The target is a DUF3805 domain-containing protein from Vibrio, possibly a single domain of it: MSQYVHDGWSISLKNEWHSDNDENLVSFYDPQGHGVLQVSSYTKNTLVTESDLKELAREHIEAGARFKSYEQSGSQVITLAFGFDGIFWQYWYISIGSSALVVTYNCAEEDRNIEIESVKSMVSTIKAT

The starting binder is a 63-residue miniprotein: MKKKLTLEELIELAERLFKAFFSSSSLSEDPEYREFFYQIFIRALRFFLRRYVKKNGSFSFKV

Folding the sequences together gives this model.
């Protein structure tokens, strides 16, 4: 595992995964893999609450996507998954101070079970720096 | 039912799909929020599609 540090947060990556930073969007991927894990942030002028995260996820929840809510490393997390025209998506909304991280993984639907556990493992390490 | 699309046609389709999927809430009417999520979605999809097409030759959205 190697650590990637960005402005206000860090993630531990499996050795096969590379990073590509493009302004406010950081992409992580295995060159021999299937999908892409991306992290971006939305900053408020107040602390981000669980209710704020639910508001960010509201459209997906109203469209019927099941969600899970939990805490990790002092941060609130809301996660949900959906399929969209042959593409699998998994979202995590993570509070870090006054920022909400919007974390996404997507891949071809037929590949949804290939690297998702590795992705979840990496996402579980996201924390404030 | 599958249709081969150019990268630009895929991006245009992705934009239409984003608007349709997110158009049912007040968040879709907030320009700053909509732009933020549009960029996350379209850049993620673009990155995925480029890699997928390079590996497999094409991609078809299911209808």
């Amino acid at each position: 595992m190697s650590q990637y540090v960005h402005d206000g947060w860090s993630i531990s990556l499996k050795n096969e995964w590379h990073s590509d930073n493009d302004e406010n969007l950081v992409s992580f991927y295995d060159p021999q893999g299937h999908g892409v894990l991306q992290v971006s942030s939305y900053t408020k002028n107040t602390l981000v609450t669980e209710s704020d995260l639910k508001e960010l996820a509201r459209e997906h929840i109203e469209a019927g996507a099941r969600f899970k809510s939990y805490e990790q490393s002092g941060s609130q997390v809301i996660t949900l998954a959906f399929g969209f025209d042959g593409i699998f998506w998994q979202y995590w909304y993570i509070s870090i101070g006054s920022s909400a991280l919007v974390v996404t993984y997507n891949c071809a639907e037929e590949d949804r079970n290939i690297e998702i556990e590795s992705v979840k493992s990496m996402v579980s390490t996201i924390k404030a720096t | 039912m599958k249709k081969k699309l150019t990268l630009e046609e895929l991006i245009e389709l992705a934009e239409r799909l984003f608007k349709a999927f997110f158009s049912s809430s007040s968040l879709s009417e907030d320009p700053e929020y909509r732009e933020f999520f549009y960029q996350i979605f379209i850049r993620a999809l673009r990155f995925f599609l480029r890699r997928y097409v390079k590996k497999n030759g094409s991609f078809s959205f299911k209808v």

The site on the target combines a sheet face, including Val36, Phe84, Ile87, Trp89 and Val102, with an acidic helical stretch from Glu55 to Ala63 and surrounding loops. The binder meets it with two helices, the loop between them and a C-terminal tail. Nothing here is measured: the structures are modelled, and each mutation's effect is inferred from the predicted interface. Every round is compared with the reference, the best design so far, which is initially the starting binder.

Q: Phe37, in the binder's second helix, rests against the target's Leu56, Tyr93 and Val102. What does Phe37Leu do?

A: Computed binding goes up, and the mutant becomes the reference. Leu37 keeps only the contact with Leu56, but the binder's Glu32 now hydrogen-bonds to target Tyr42, and its Tyr33 reaches target Glu55. A smaller hydrophobic side chain may let this end of the helix settle more comfortably.

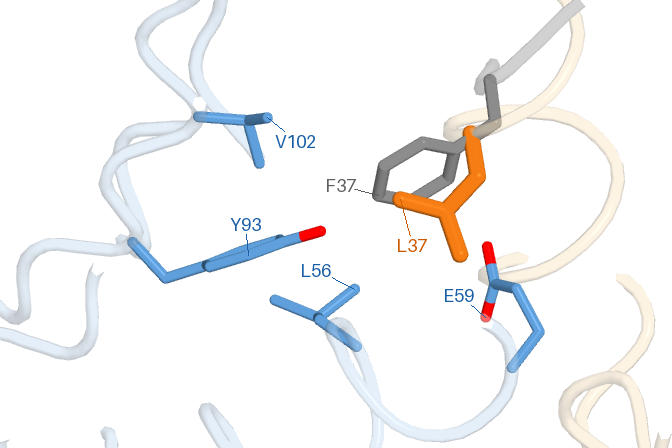
Phe37Leu beside target Leu56, Glu59, Tyr93 and Val102, with the old side chain in gray, the new one in orange and the target's residues in blue. Dashes in these pictures mark polar contacts in a single prediction; the text follows the consensus of the predictions, so the two can differ.

Q: Further along that helix, Ala44 touches target Trp89, while Arg51 lies against target Tyr29 and hydrogen-bonds to the backbone of Asp30 and Gly35. How does Ala44Asn/Arg51Met fare?

A: It ranks worse and is dropped. The complex cannot be modelled reliably, so the new contacts are unknown. Asparagine may crowd a tight spot, and methionine cannot donate arginine's hydrogen bonds; either could be responsible.

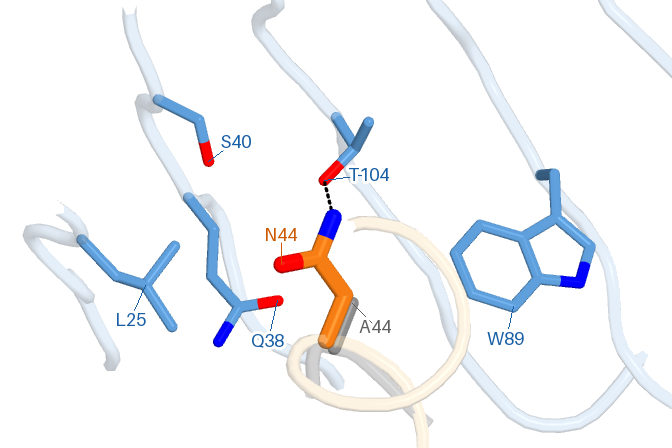
Ala44Asn with target Leu25, Gln38, Ser40, Trp89 and Thr104.

Q: Phe61, in the binder's tail, sits against target Asp85. What follows from Phe61Leu?

A: Predicted affinity is about the same, and the reference stands. Leu61 also touches Asp85, which suggests that this contact does not need an aromatic ring.

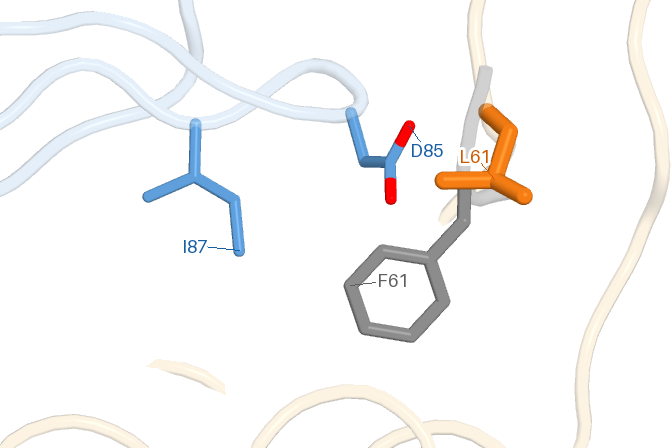
Phe61Leu with target Asp85 and Ile87.

Q: In the second helix, Leu45 contacts target Trp89, and Phe48 nestles among target Ile87, Asn106, Cys107 and Ala108. What is the effect of Leu45Phe/Phe48Tyr?

A: The pair brings a large predicted loss and is discarded, with no trustworthy placement of the binder. Both mutations add bulk to the same helix face, which may prevent it from seating, but their effects cannot be separated.

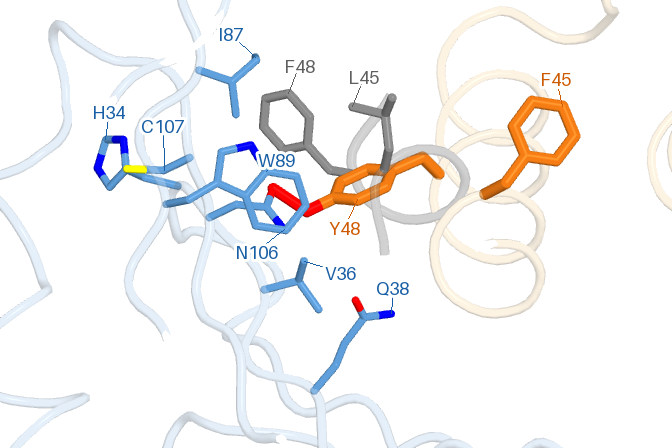
Leu45Phe/Phe48Tyr with target residues including Val36, Ile87, Trp89, Asn106 and Cys107.

Q: The binder's Ile40 meets Ser40 and Val102 on the target's sheet. How does Ile40Val compare?

A: The calculation favors it, so Val40 joins Leu37 in the reference. Valine keeps the Val102 contact and gives up Ser40, while the binder's Ser28 comes against target Glu55. Removing one carbon preserves the branched, hydrophobic character and may ease the fit against the sheet.

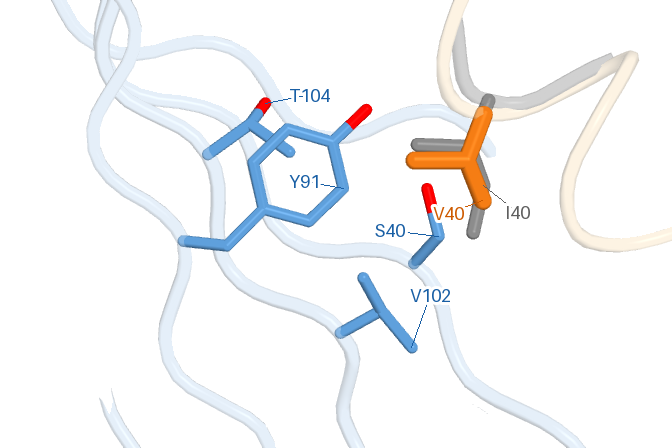
Ile40Val with target Ser40, Tyr91, Val102 and Thr104.

Q: Binder Phe48 occupies its niche by target Ile87, Asn106, Cys107 and Ala108, and Phe59 in the tail also leans on Ile87. What happens with Phe48Tyr/Phe59Val?

A: Predicted affinity falls steeply, and neither is kept. Tyr48 stays in the niche, adding a contact with target Val36 and a hydrogen bond to the Ala108 backbone, while Val59 has no lasting contact. The binder's Ala44 also loses its backbone hydrogen bond to target Gln38. Tyrosine features in both large losses so far, which makes it a suspect, though uncovering Ile87 could also be costly.

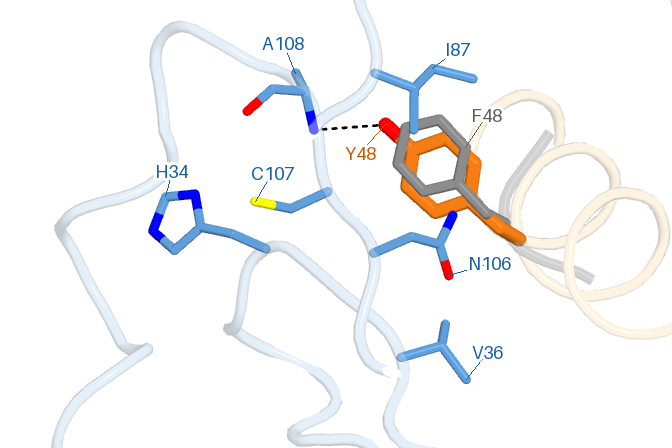
Phe48Tyr with target His34, Val36, Ile87, Asn106, Cys107 and Ala108.

Q: Ser25, in the loop between the binder's helices, only grazes target Arg58 and Glu62. What comes of Ser25Thr?

A: Computed binding hardly moves, so serine stays. Thr25 touches target Ala63, but a small contact at the rim apparently adds little.

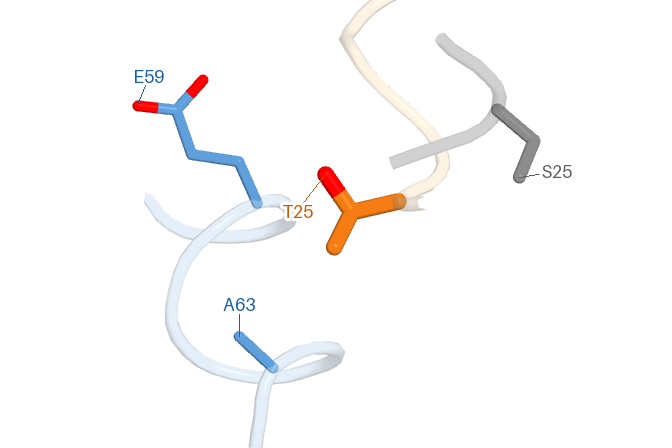
Ser25Thr with target Glu59 and Ala63, the old binder overlaid on the new pose.

Q: Phe47, in the second helix, covers target Ser27, Tyr29 and Val36. What does Phe47Glu do?

A: It ranks about level with the reference and is not adopted. Glu47 retains only Val36 and brings its negative charge near target Asp20. The binder's Ala44 gains a backbone hydrogen bond to target Asn106, while Arg51 loses one to target Gly35. The contacts do not readily explain why so drastic a swap is tolerated.

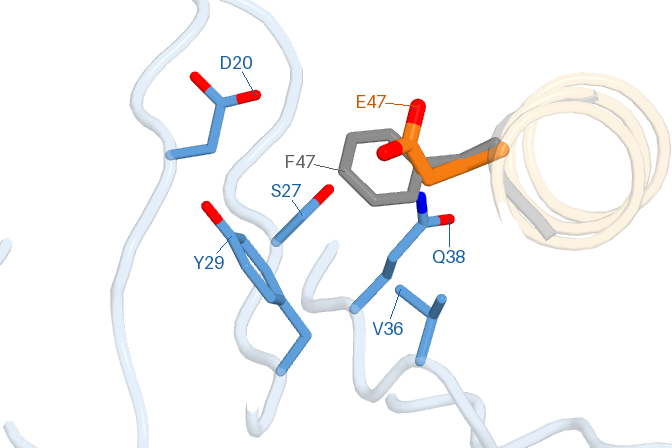
Phe47Glu with target Asp20, Ser27, Tyr29, Val36 and Gln38.

Q: The neighboring Phe48 still lies among target Ile87, Asn106, Cys107 and Ala108. How does Phe48His fare?

A: It is strongly disfavored by the calculation and is rejected; no dependable binding pose emerges. As a lone mutation, it shows that the prediction is sensitive to position 48 itself. Histidine and tyrosine both put polar atoms into this niche, so a fully nonpolar ring probably suits it best.

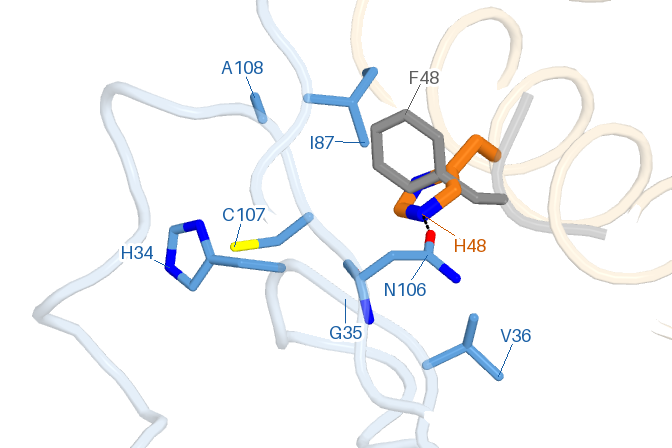
Phe48His with target residues including Val36, Ile87, Asn106, Cys107 and Ala108.

Q: Tyr52, near the end of the second helix, only brushes target Ala108 and Glu110. What is the result of Tyr52Thr?

A: Computed binding goes down, so tyrosine remains. Thr52 makes no consistent contact, binder Phe48 loses target Ala108, and binder Phe61 loses target Asp85. The ring may brace its neighbors, or the branched threonine may weaken the helix.

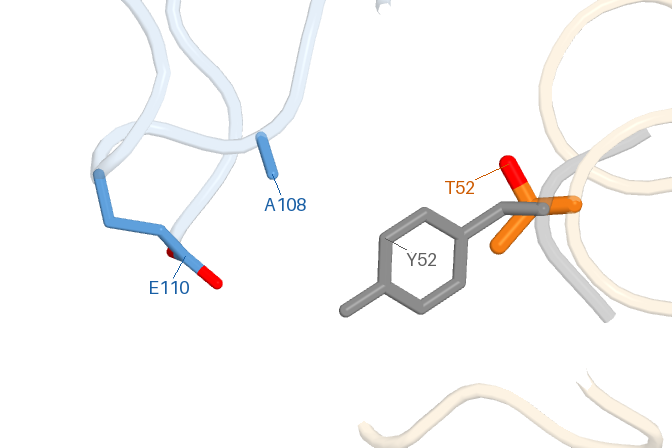
Tyr52Thr with target Ala108 and Glu110.

Q: Binder Ala44 touches target Trp89, and its backbone hydrogen-bonds to target Gln38. What about Ala44Pro?

A: This is a predicted loss, and the reference is unchanged. Pro44 presses against Gln38 and Trp89 without that hydrogen bond, and the binder's Ser28 and Glu32 lose theirs to target Glu55 and Tyr42. Proline adds bulk and lacks the amide hydrogen a helix needs, so it probably distorts the fit.

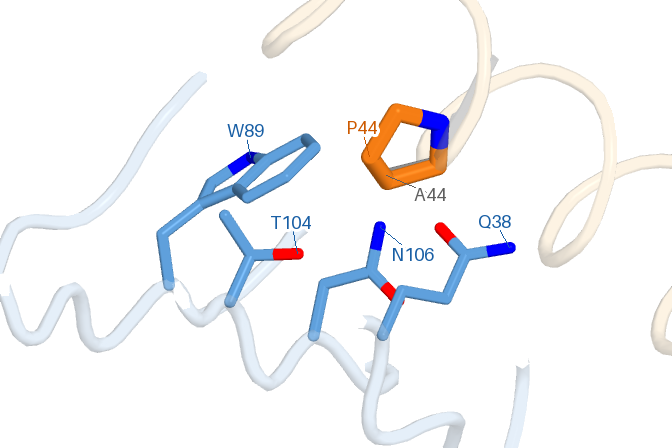
Ala44Pro with target Gln38, Trp89, Thr104 and Asn106.

Q: Tyr33, early in the second helix, contacts target Tyr42, Glu55 and Leu56, while Ala44 still meets target Gln38 and Trp89. How does Tyr33Leu/Ala44Gly rank?

A: It ranks better, and both mutations enter the reference. Leu33 keeps Tyr42 and Leu56, and the Gly44 backbone hydrogen-bonds to target Asn106. Binder Val40, Phe41 and Arg51 newly reach target Tyr91, Phe82 and the Pro31 backbone, respectively. Glycine usually destabilizes helices, but here it may allow a closer approach, consistent with the losses seen with asparagine and proline. Leu33 could equally account for the gain.

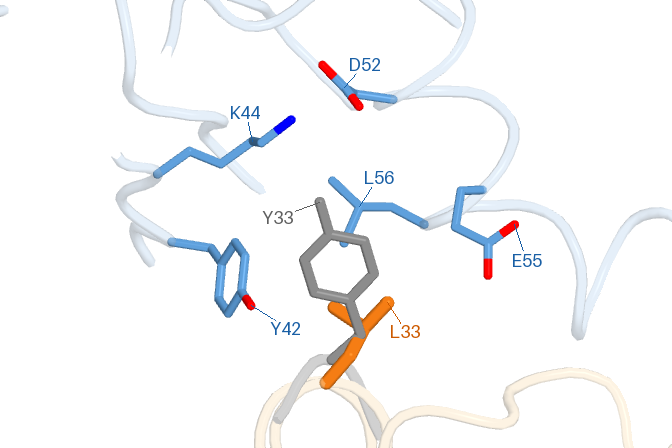
Tyr33Leu with target Tyr42, Lys44, Asp52, Glu55 and Leu56.

Q: On the same helix, Phe36 spans target Ser40, Ser41, Tyr42 and Val102, and Leu45 touches target Trp89. What does Phe36Leu/Leu45Phe do?

A: Computed binding drops sharply, and the pair is set aside. Leu36 retains only Ser40 and Tyr42, Phe45 contacts target Ile87 instead of Trp89, and binder Leu37 loses target Leu56. Both designs containing Phe45 fare very poorly, hinting that it is too large, but the reduced coverage at 36 may matter as much.

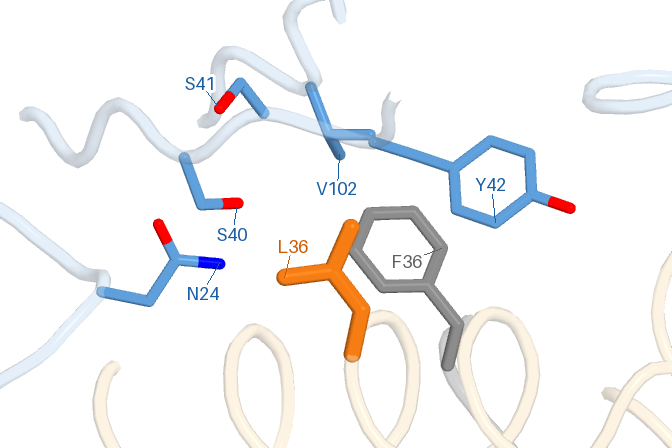
Phe36Leu with target Asn24, Ser40, Ser41, Tyr42 and Val102.

Q: In the current reference, the tail's Phe61 touches both Phe84 and Asp85 of the target. What does Phe61Leu do in this setting?

A: Predicted affinity falls, so Phe61 stays. Leu61 reaches only Asp85, and binder Val40 loses target Tyr91. The same mutation was neutral when the ring had no Phe84 contact to give up, which may explain the difference.

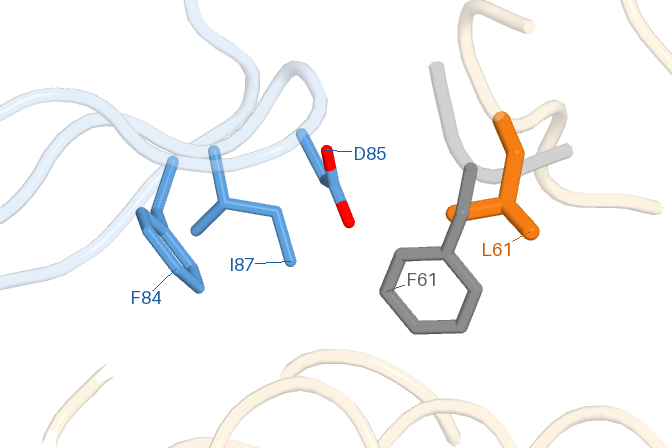
Phe61Leu with target Phe84, Asp85 and Ile87.

Q: Leu17, in the binder's first helix, also rests on target Phe84. What follows from Leu17Arg?

A: The calculation shows no real preference, and leucine is retained. Arg17 keeps the Phe84 contact and forms a salt bridge with target Asp85. An exposed ion pair may do little more than repay the cost of shedding water.

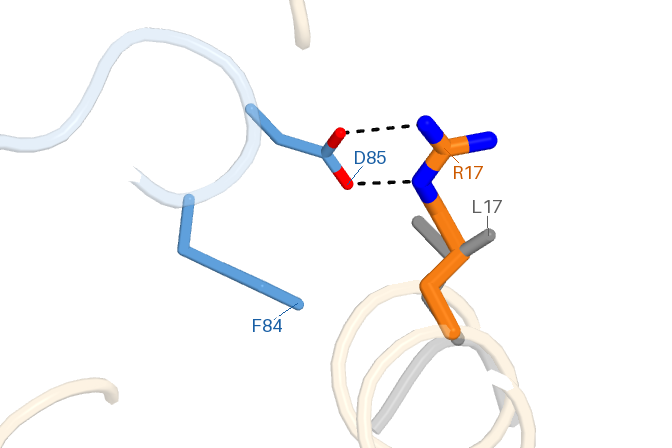
Leu17Arg with target Phe84 and Asp85.

Q: Also in the first helix, Phe18 just skims target Phe84, and Phe22 lies against target Glu59. What is the effect of Phe18Tyr/Phe22Ile?

A: The result is a predicted gain, and both are carried forward. Tyr18 hydrogen-bonds to target Glu59 and His60 and packs against His60 and Phe84, while Ile22 makes only glancing contact. Binder Phe21 now reaches target Phe82, and Ser25 hydrogen-bonds to the Glu59 backbone. A ring tipped with a hydroxyl seems well suited to this boundary between aromatic and polar surface, although neither mutation is tested alone.

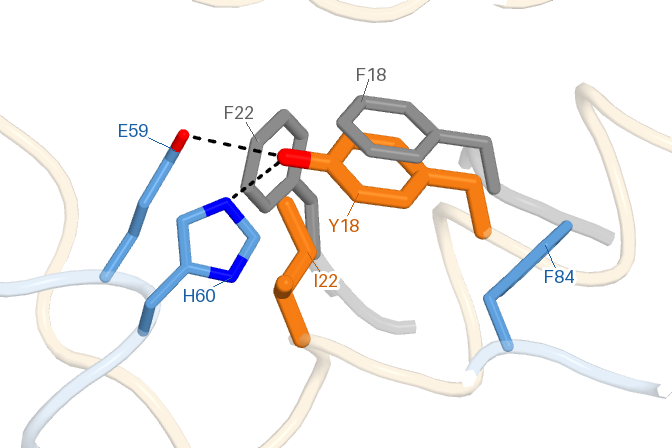
Phe18Tyr/Phe22Ile with target Glu59, His60 and Phe84.

Q: Binder Leu17 still touches target Phe84, and Phe61 touches target Phe84 and Asp85. How does Leu17Arg/Phe61Leu compare?

A: Computed binding is essentially unchanged, and the reference holds. Arg17 keeps Phe84 and again pairs with Asp85, while Leu61 contacts only Asp85. The salt bridge may offset the lost ring contact, or the altered first helix may make that contact less important.

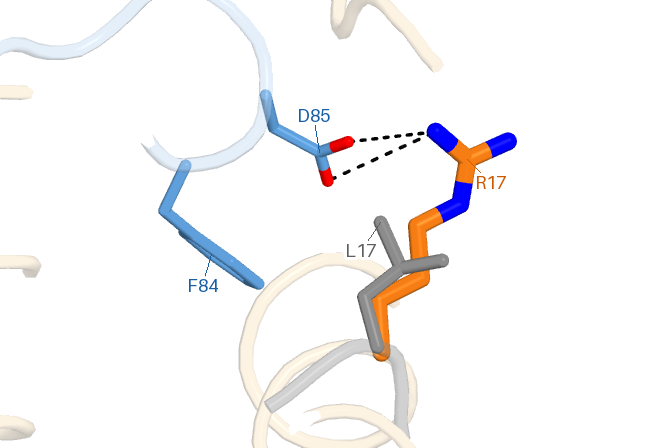
Leu17Arg with target Phe84 and Asp85.

The best design overall carries Phe18Tyr/Phe22Ile/Tyr33Leu/Phe37Leu/Ile40Val/Ala44Gly. It ranks far better than the start, and its interface is predicted with confidence: MKKKLTLEELIELAERLYKAFISSSSLSEDPELREFLYQVFIRGLRFFLRRYVKKNGSFSFKV

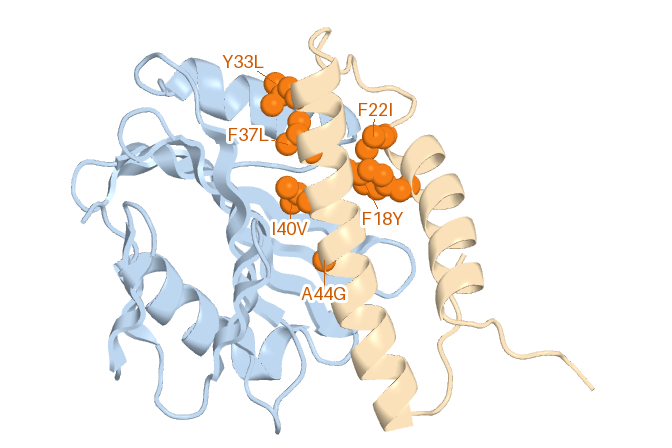
The whole final complex, with the target in pale blue, the binder in pale orange and side chains that differ from the start as orange spheres.

Against this target, the predictions favor a closely fitting, largely hydrophobic second helix. Modest side chains do well at binder positions 37 and 40: leucine against target Leu56, and valine against target Tyr91 and Val102. Leucine at 33 and glycine at 44 are favored as a pair. The clearest requirement is phenylalanine at 48, beside target Ile87, Cys107 and Ala108. Binder Phe36, Phe41 and Arg51 also carry the modelled interface, the rings covering the sheet and the arginine hydrogen-bonding to loop backbone, though none is varied alone.

Around this core, the predictions favor Tyr18 together with Ile22, facing target Glu59 and His60, and keeping Tyr52 and, less consistently, Phe61. The substitutions tried at 17, 25 and 47 make little difference. They argue against histidine at 48, proline at 44 and threonine at 52. Tyrosine at 48, phenylalanine at 45 and asparagine at 44 also look risky, on evidence from paired mutations only. Throughout, an added hydrogen bond or salt bridge does not guarantee a predicted gain, and trimming a side chain can help when the helix appears to sit better for it.